Biochemist: Which surface of the target, a DUF424 domain-containing protein from a Candidatus Woesearchaeota archaeon, does this antibody Fv cover?

The target sequence is: MICKKHFLADGRMILVVVDDELVGKRFEEGDLQIDLSKDFYKGEEVSEAEVVGLFRKAYIIHLVGEKAVELGIKEGYVDRNRVVKIAGVKHAEVLC

The starting Fv is: VH: QVQLQESGPGLVKPSETLSLTCSVSGGSIRDQLWTWIRQPPGKGLEWVGYIIYGEGINYNPSLKSRITISVAPSKNHFSLELTSMTAADTAVYYCARIVTRRGLTESYWGQGTLVTVSS VL: DIVMTQSPVSLPVTPGEPASISCNSSQSLLTLDGTNALDWYLQKPGQSPKLMIYLASKRAFGVPDRFSGSGSGTDFTLKISRVEAEDVGVYYCMQTASERLTFGPGTRVDIK

Predicted starting complex, target first:
């Protein structure tokens, strides 16, 4: 999984997790769009165990892709009913 | 209580590198974020950058190529290096610990140190 | 980038009278947790800045209740109900909603 940490000026962290194969791609469906080529999504490859550890530190979690979203569900952060799809790509945003 | 104290040279020649150190007492440098702010004489406050030890760094984009912020955890210090100094970099430099959010309010500043860039 | 503006630039005051300072941001400072990431600082002559108001409306420890903050989103106000001589200095708003700390340009409060 590709993982990016964004630090806010108040010391809190926004965690972004994207499935490897989705990074750099752009998806549109009607008025909805997600552009995974933006710097917001450009991170480093990390293990699933590292991602789980980071969930505990995050203020906001952005999850993009089947694997990323399912990990968020498995770990108890994501409600399945609040998962959004854009052009078949799953997305979830969690306020911790 | 967290206390911060800047130290470093008050005079820097044009094109040289400024090096400042902030000594931290009453708290661990490993906790939360630590910030550099500057103020040109008679002007407003400008954020330089901050570091969260072991986690991340953010720099002011207008200065980004010239800034290095680092931590010396064994000494409980954090430091600023600013390369290629010009007269526009003459300012009072503050180190600070600023964290304001729901459930946490901290604002601790050093006394400030004047750095003059003069040929 | 979030641009911060303040008005007025200079505010001459008579002791005992109210004062009001405005701060505006180019983007909303209302965060997802429902708080406005806007702080107010006072810098007295020759001193480091001191936190007065945080999260738009909360008084910092030891700040007198004559100071109040209000506003949300992009428009914020600092009010002093009765100005005292010790309130002289430059007031800065500061945003912490982004990855950056951004200060407003400052409002100088002086005694007439």
């Amino acid at each position: 999984m590709i993982c990016k940490k964004h630090f806010l000026a108040d010391g809190r962290m926004i965690l972004v997790v994207v499935d490897d194969e989705l990074v750099g791609k752009r998806f549109e469906e009607g008025d909805l769009q997600i552009d995974l080529s933006k710097d917001f999504y450009k991170g480093e490859e990390v293990s699933e165990a590292e991602v789980v550890g980071l969930f505990r530190k995050a203020y906001i979690i952005h999850l993009v892709g089947e694997k990323a979203v399912e990990l968020g569900i498995k770990e108890g952060y994501v409600d399945r009913n609040r998962v959004v799809k854009i052009a078949g790509v799953k997305h979830a945003e969690v306020l911790c | 209580q967290v206390q911060l104290q800047e130290s470093g040279p008050g005079l820097v020649k044009p094109s040289e590198t400024l090096s400042l150190t902030c000594s931290v007492s009453g708290g661990s440098i490993r906790d939360q974020l630590w910030t550099w702010i500057r103020q040109p004489p008679g002007k407003g406050l400008e954020w330089v950058g901050y570091i969260i030890y072991g986690e991340g760094i953010n720099y002011n984009p207008s200065l980004k190529s010239r800034i290095t912020i680092s931590v010396a955890p064994s000494k409980n210090h954090f430091s600023l290096e600013l390369t290629s100094m010009t007269a526009a970099d003459t300012a009072v430099y503050y180190c600070a610990r600023i964290v304001t959010r729901r459930g946490l309010t901290e604002s601790y500043w050093g006394q400030g140190t004047l750095v003059t860039v003069s040929s | 980038d979030i641009v911060m503006t303040q008005s007025p630039v200079s505010l001459p005051v008579t002791p005992g009278e109210p004062a009001s300072i405005s701060c505006n941001s180019s983007q909303s400072l209302l965060t997802l947790d429902g708080t406005n990431a806007l702080d107010w600082y006072l810098q007295k002559p020759g001193q480091s800045p001191k936190l007065m108001i945080y999260l738009a409306s909360k008084r910092a420890f030891g700040v007198p209740d004559r100071f109040s903050g209000s506003g949300s989103g992009t428009d914020f106000t600092l009010k002093i109900s009765r100005v005292e001589a010790e309130d002289v200095g430059v007031y800065y708003c500061m945003q912490t909603a982004s990855e950056r700390l951004t200060f407003g340009p400052g409002t100088r409060v002086d005694i007439k």

Structural biologist: Mainly two strands and their connecting loop, from H6 to R12, plus a patch around Y59. Binder residues carry H: or L: for heavy or light chain, target residues have no prefix, and numbering is sequential along each chain. Every structure here is predicted, and each effect comes from comparing computed interfaces rather than measurements.

Biochemist: Does the candidate with H:N58D, H:I98F and L:A37Y hold onto the target as well as the start?

Structural biologist: Yes, it is predicted to hold even better, and becomes the incumbent. L:A37 has no steady contact, whereas the tyrosine reaches L8 and hydrogen-bonds to R12. H:D58 loses the asparagine's bond to the F7 backbone, and H:F98 only grazes the loop. The tyrosine plausibly helps, but its contribution isn't isolated.

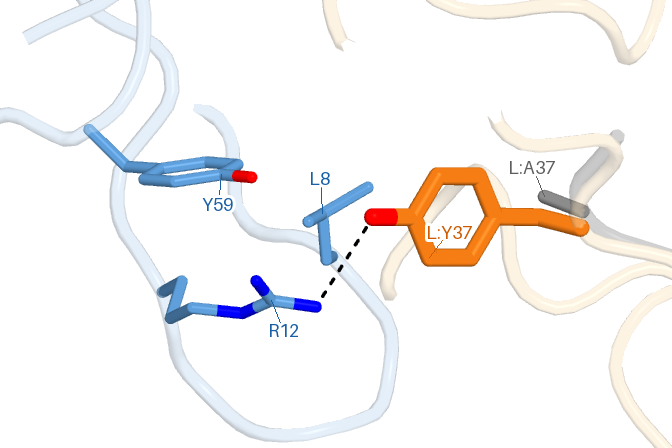
L:A37Y beside L8, R12 and Y59, with the old side chain gray, the new orange and target residues blue. Only one of the repeated predictions is pictured each time, with dashes for its possible hydrogen bonds; a bond that most other predictions lack is treated as absent in the text.

Biochemist: Is the candidate with H:T100W and L:S98Y a stronger binder?

Structural biologist: No, it is predicted to be far weaker. Tryptophan still rests against D10 but loses threonine's hydrogen bond, suggesting that this carboxylate prefers a small hydroxyl partner. L:Y98 gains contact with F40, evidently without compensating.

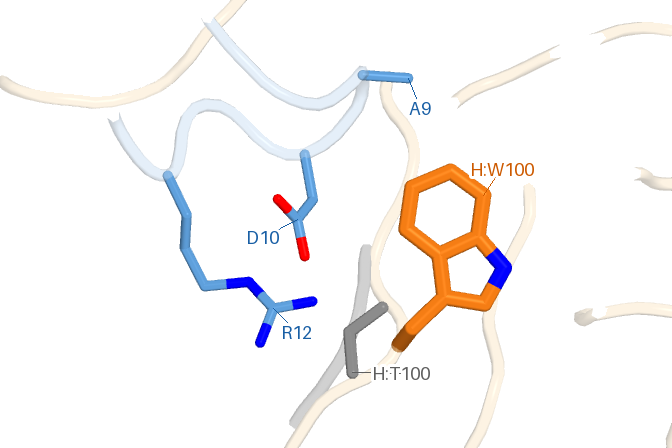
H:T100W beside A9, D10 and R12.

Biochemist: Would H:E55R with L:E99L bind better or worse than the incumbent?

Structural biologist: Far worse, by prediction, with no reliable placement. H:E55 forms salt bridges with K5 and K57, which would probably repel arginine. Leucine also cannot make the side-chain hydrogen bond between L:E99 and the F7 backbone.

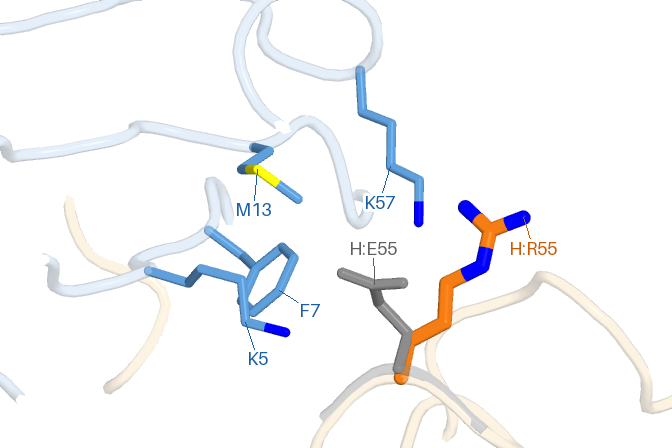
H:E55R overlaid near K5, F7 and K57.

Biochemist: Do L:S98F and L:E99N tend to improve or spoil binding?

Structural biologist: They tend to spoil predicted binding. Phenylalanine reaches F40, where serine only brushes F7 to A9. Asparagine meets H6 and still bonds to F7, but loses glutamate's backbone pairing and packing there, which may explain the decline.

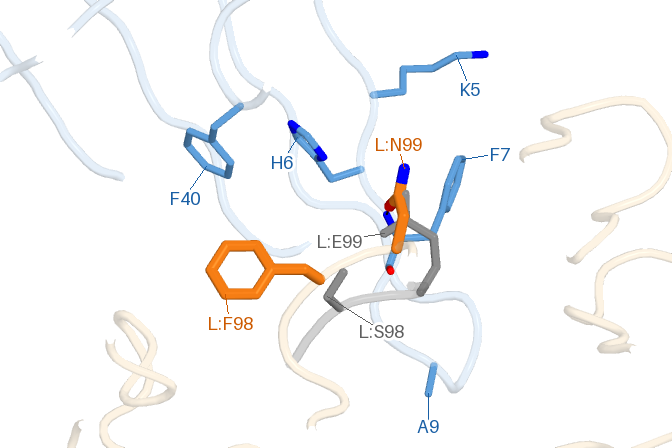
L:S98F and L:E99N near H6, F7 and F40.

Biochemist: Do H:T100L and H:R101E enhance binding?

Structural biologist: No, they sharply reduce computed binding. Leucine cannot replace threonine's hydrogen bond to D10, a likely cost. Neither residue at H:101 makes steady contact, leaving that mutation's role unexplained.

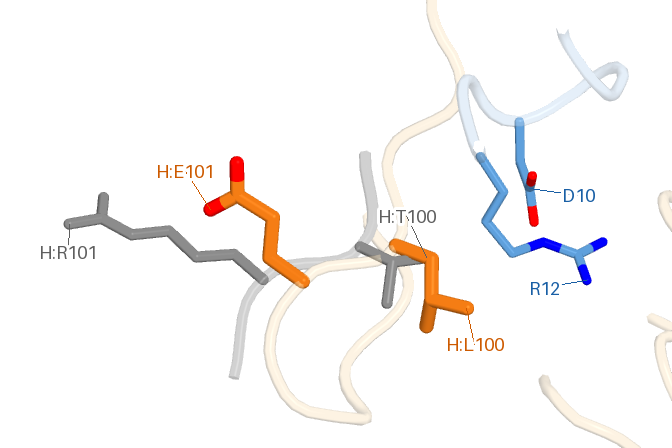
H:T100L and H:R101E near D10 and R12.

Biochemist: Do L:D33I and L:S98A weaken binding?

Structural biologist: Yes, greatly in the prediction, which finds no dependable arrangement. L:D33 hydrogen-bonds to Y59 and lies against L95. Isoleucine's side chain cannot form that bond, which probably matters more than trimming the loosely engaged serine.

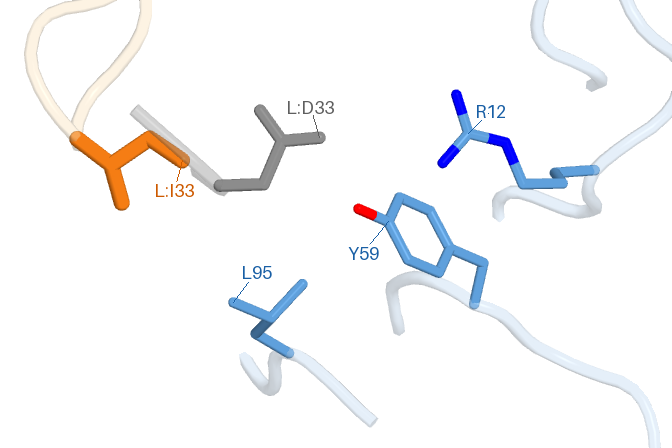
L:D33I overlaid near R12, Y59 and L95.

Biochemist: With H:T100S and L:S98R, does the Fv hold on as well as before?

Structural biologist: Yes, even better as modelled, so both mutations join the incumbent. Serine preserves threonine's hydroxyl and its bond to D10. Arginine extends to F40, and H:L33 gains contact with F7. Since tyrosine and phenylalanine also reach F40 in losing candidates, that contact alone doesn't explain the gain.

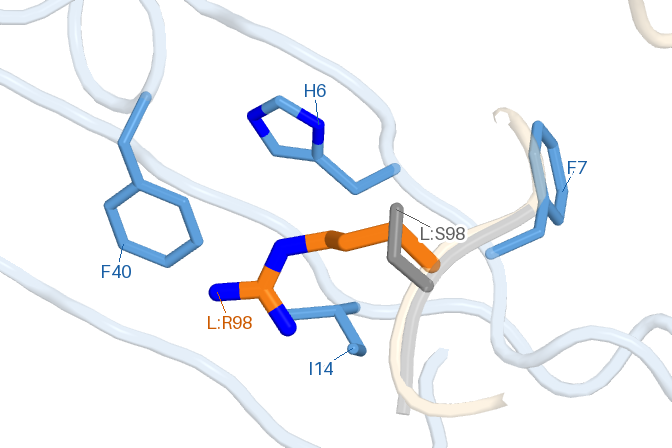
L:S98R near F7, I14 and F40.

Biochemist: Do H:E55V, H:G56A and H:S100Y make a stronger binder?

Structural biologist: No, a much weaker one is predicted. Valine and alanine both touch F7, but the salt bridges to K5 and K57 disappear, and tyrosine meets D10 without serine's hydrogen bond. Nonpolar contact seems a poor substitute for these polar pairings.

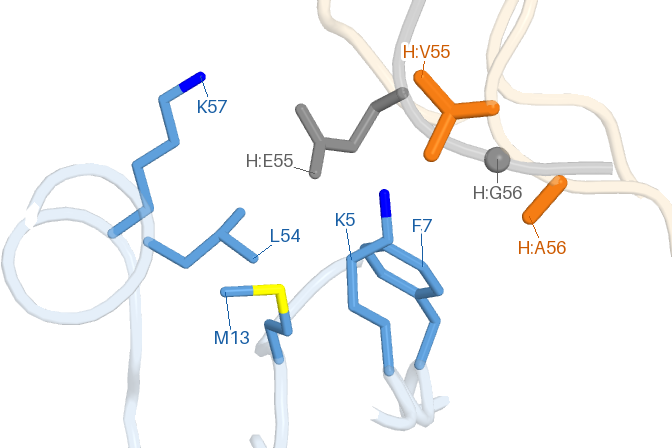
H:E55V and H:G56A near K5, F7 and K57.

Biochemist: Would H:E55V, H:S100Y and L:E99D bind better or worse than the incumbent?

Structural biologist: Much worse, computationally, and the new contacts are uncertain. The original residues bond to the lysines, D10 and F7 respectively, so several anchors are probably disturbed together.

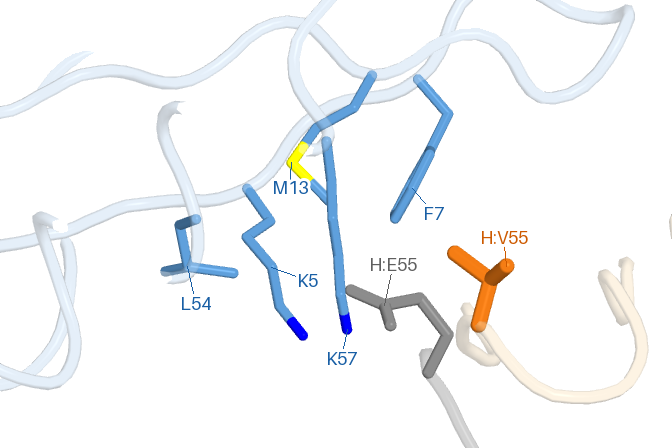
H:E55V overlaid near K5, M13 and K57.

Biochemist: Do H:G56A, H:R101V and L:E99D improve or spoil binding?

Structural biologist: They are expected to spoil it badly, and the Fv sits differently. Aspartate keeps glutamate's charge but loses the F7 bonds, hinting that reach matters. Neither heavy-chain position has steady contact beforehand, and H:V101 merely skims C96.

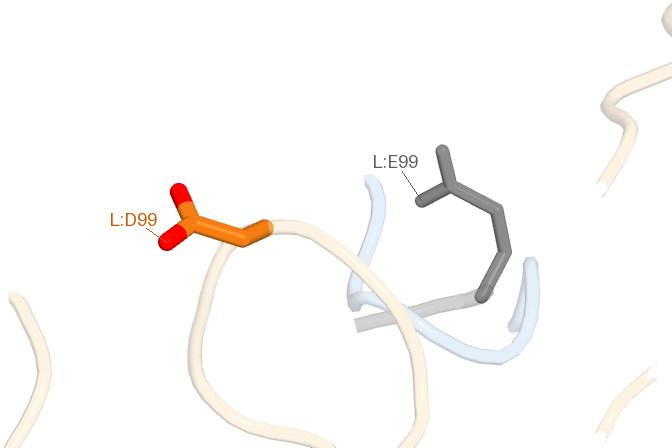
L:E99D, with no target residue near enough to draw.

Biochemist: Does combining H:L33V, H:Y50P and L:L101V enhance binding?

Structural biologist: No, predicted binding falls steeply. H:L33 and H:Y50 both lie against F7, whereas H:V33 contacts A9 to G11 and proline makes no lasting contact. L:101 stays marginal. The K57 salt bridge and H:S100's bond to D10 also vanish, so packing around F7 may position other anchors.

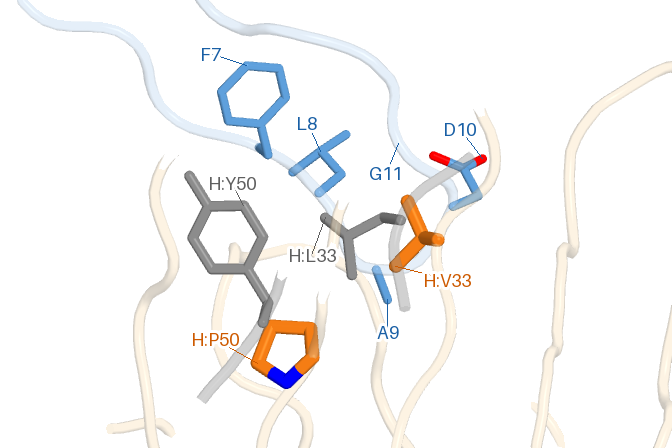
H:L33V and H:Y50P beside F7 through G11.

Biochemist: Do H:L33Y and L:Y37D weaken binding?

Structural biologist: Yes, severely by prediction, leaving no trustworthy complex. Aspartate might attract R12 but lacks the ring that covers L8, while tyrosine may crowd leucine's place against F7 and G11.

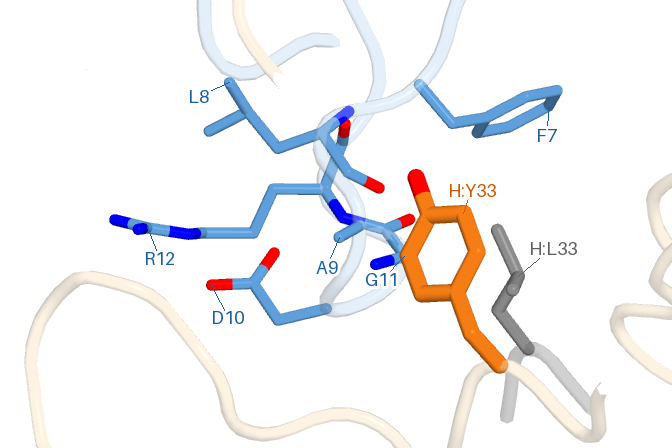
H:L33Y overlaid beside F7 through R12.

Biochemist: Does the candidate with H:E55I, H:S100K and L:A97M hold on as well as the incumbent?

Structural biologist: No, its modelled hold is far poorer and its position unresolved. Isoleucine cannot pair with K5 or K57, and lysine replacing serine brings no rescue despite D10's opposite charge. Methionine's effect, where alanine only grazes the target, is unclear.

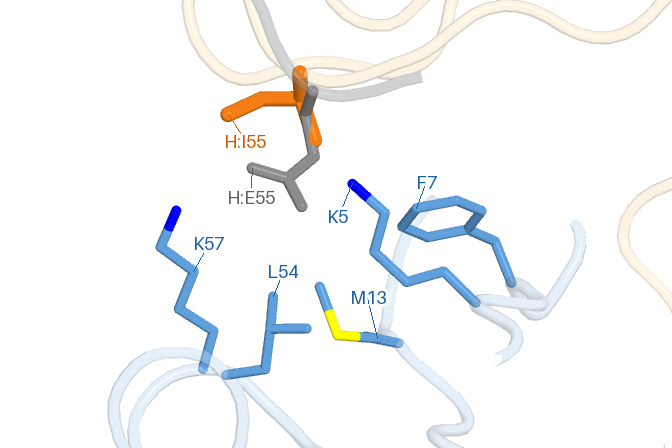
H:E55I overlaid near K5, F7 and K57.

Biochemist: Is the candidate with H:S100Y and L:T31L stronger?

Structural biologist: No, it is computed to be far weaker. Tyrosine leaves D10 for R12 and the K57 backbone, L:L31 loses threonine's faint touch on I60, and L:L32 loses I60 too. The new contacts apparently don't repay those losses.

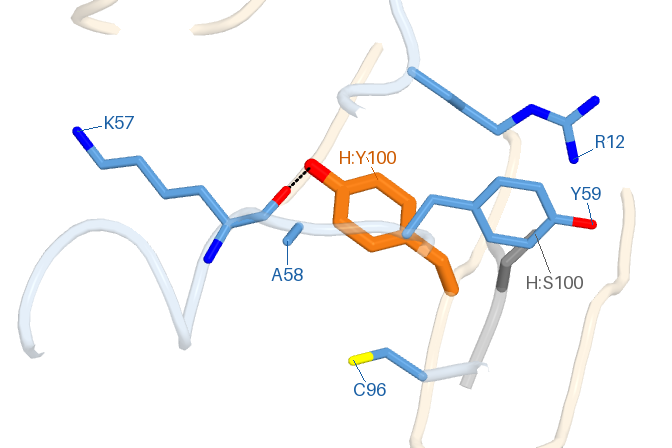
H:S100Y near R12, K57 and Y59.

Biochemist: Would H:V99I, L:Y37W and L:T96I bind better or worse?

Structural biologist: Far worse, the prediction says, with no settled geometry. In the incumbent, H:V99 brushes D10, L:Y37 bonds to R12, and L:T96 pairs with the A9 backbone. All three replacements are bulkier and may crowd the loop, and tryptophan lacks tyrosine's hydroxyl.

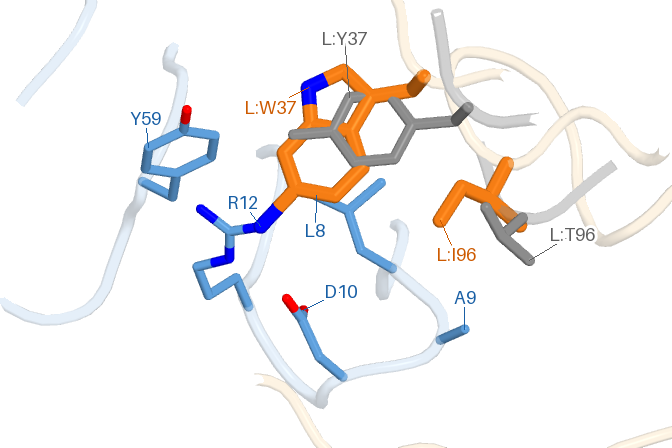
L:Y37W and L:T96I near L8, A9 and R12.

Biochemist: Which design is best overall?

Structural biologist: The one carrying H:N58D, H:I98F, H:T100S, L:A37Y and L:S98R, predicted to bind far better than the start.

Its sequence is: VH: QVQLQESGPGLVKPSETLSLTCSVSGGSIRDQLWTWIRQPPGKGLEWVGYIIYGEGIDYNPSLKSRITISVAPSKNHFSLELTSMTAADTAVYYCARFVSRRGLTESYWGQGTLVTVSS VL: DIVMTQSPVSLPVTPGEPASISCNSSQSLLTLDGTNYLDWYLQKPGQSPKLMIYLASKRAFGVPDRFSGSGSGTDFTLKISRVEAEDVGVYYCMQTARERLTFGPGTRVDIK

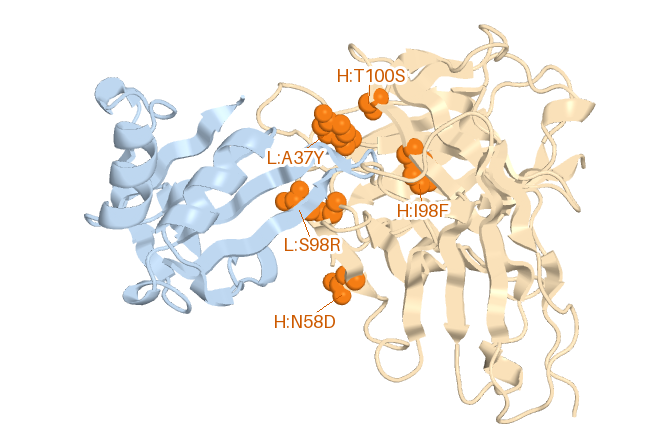
The final complex, target pale blue and binder pale orange, with mutated side chains as orange spheres.

Biochemist: What does this target want from a binder?

Structural biologist: The predictions favor glutamate at H:55 for K5 and K57, a small hydroxyl at H:100 for D10, glutamate at L:99 for the F7 backbone, and aspartate at L:33 for Y59. Hydrophobic H:L33, H:Y50 and H:I52 surround F7, H:F98 and L:T96 meet A9, and L:L32 covers I60 and E93 to L95. Tyrosine at L:37 spans L8 and R12, and arginine at L:98 reaches F40. Because the mutations come in groups, each preference is an inference. Together, the predictions argue against removing those acidic groups, thinning the packing around F7, or putting bulky residues at H:100.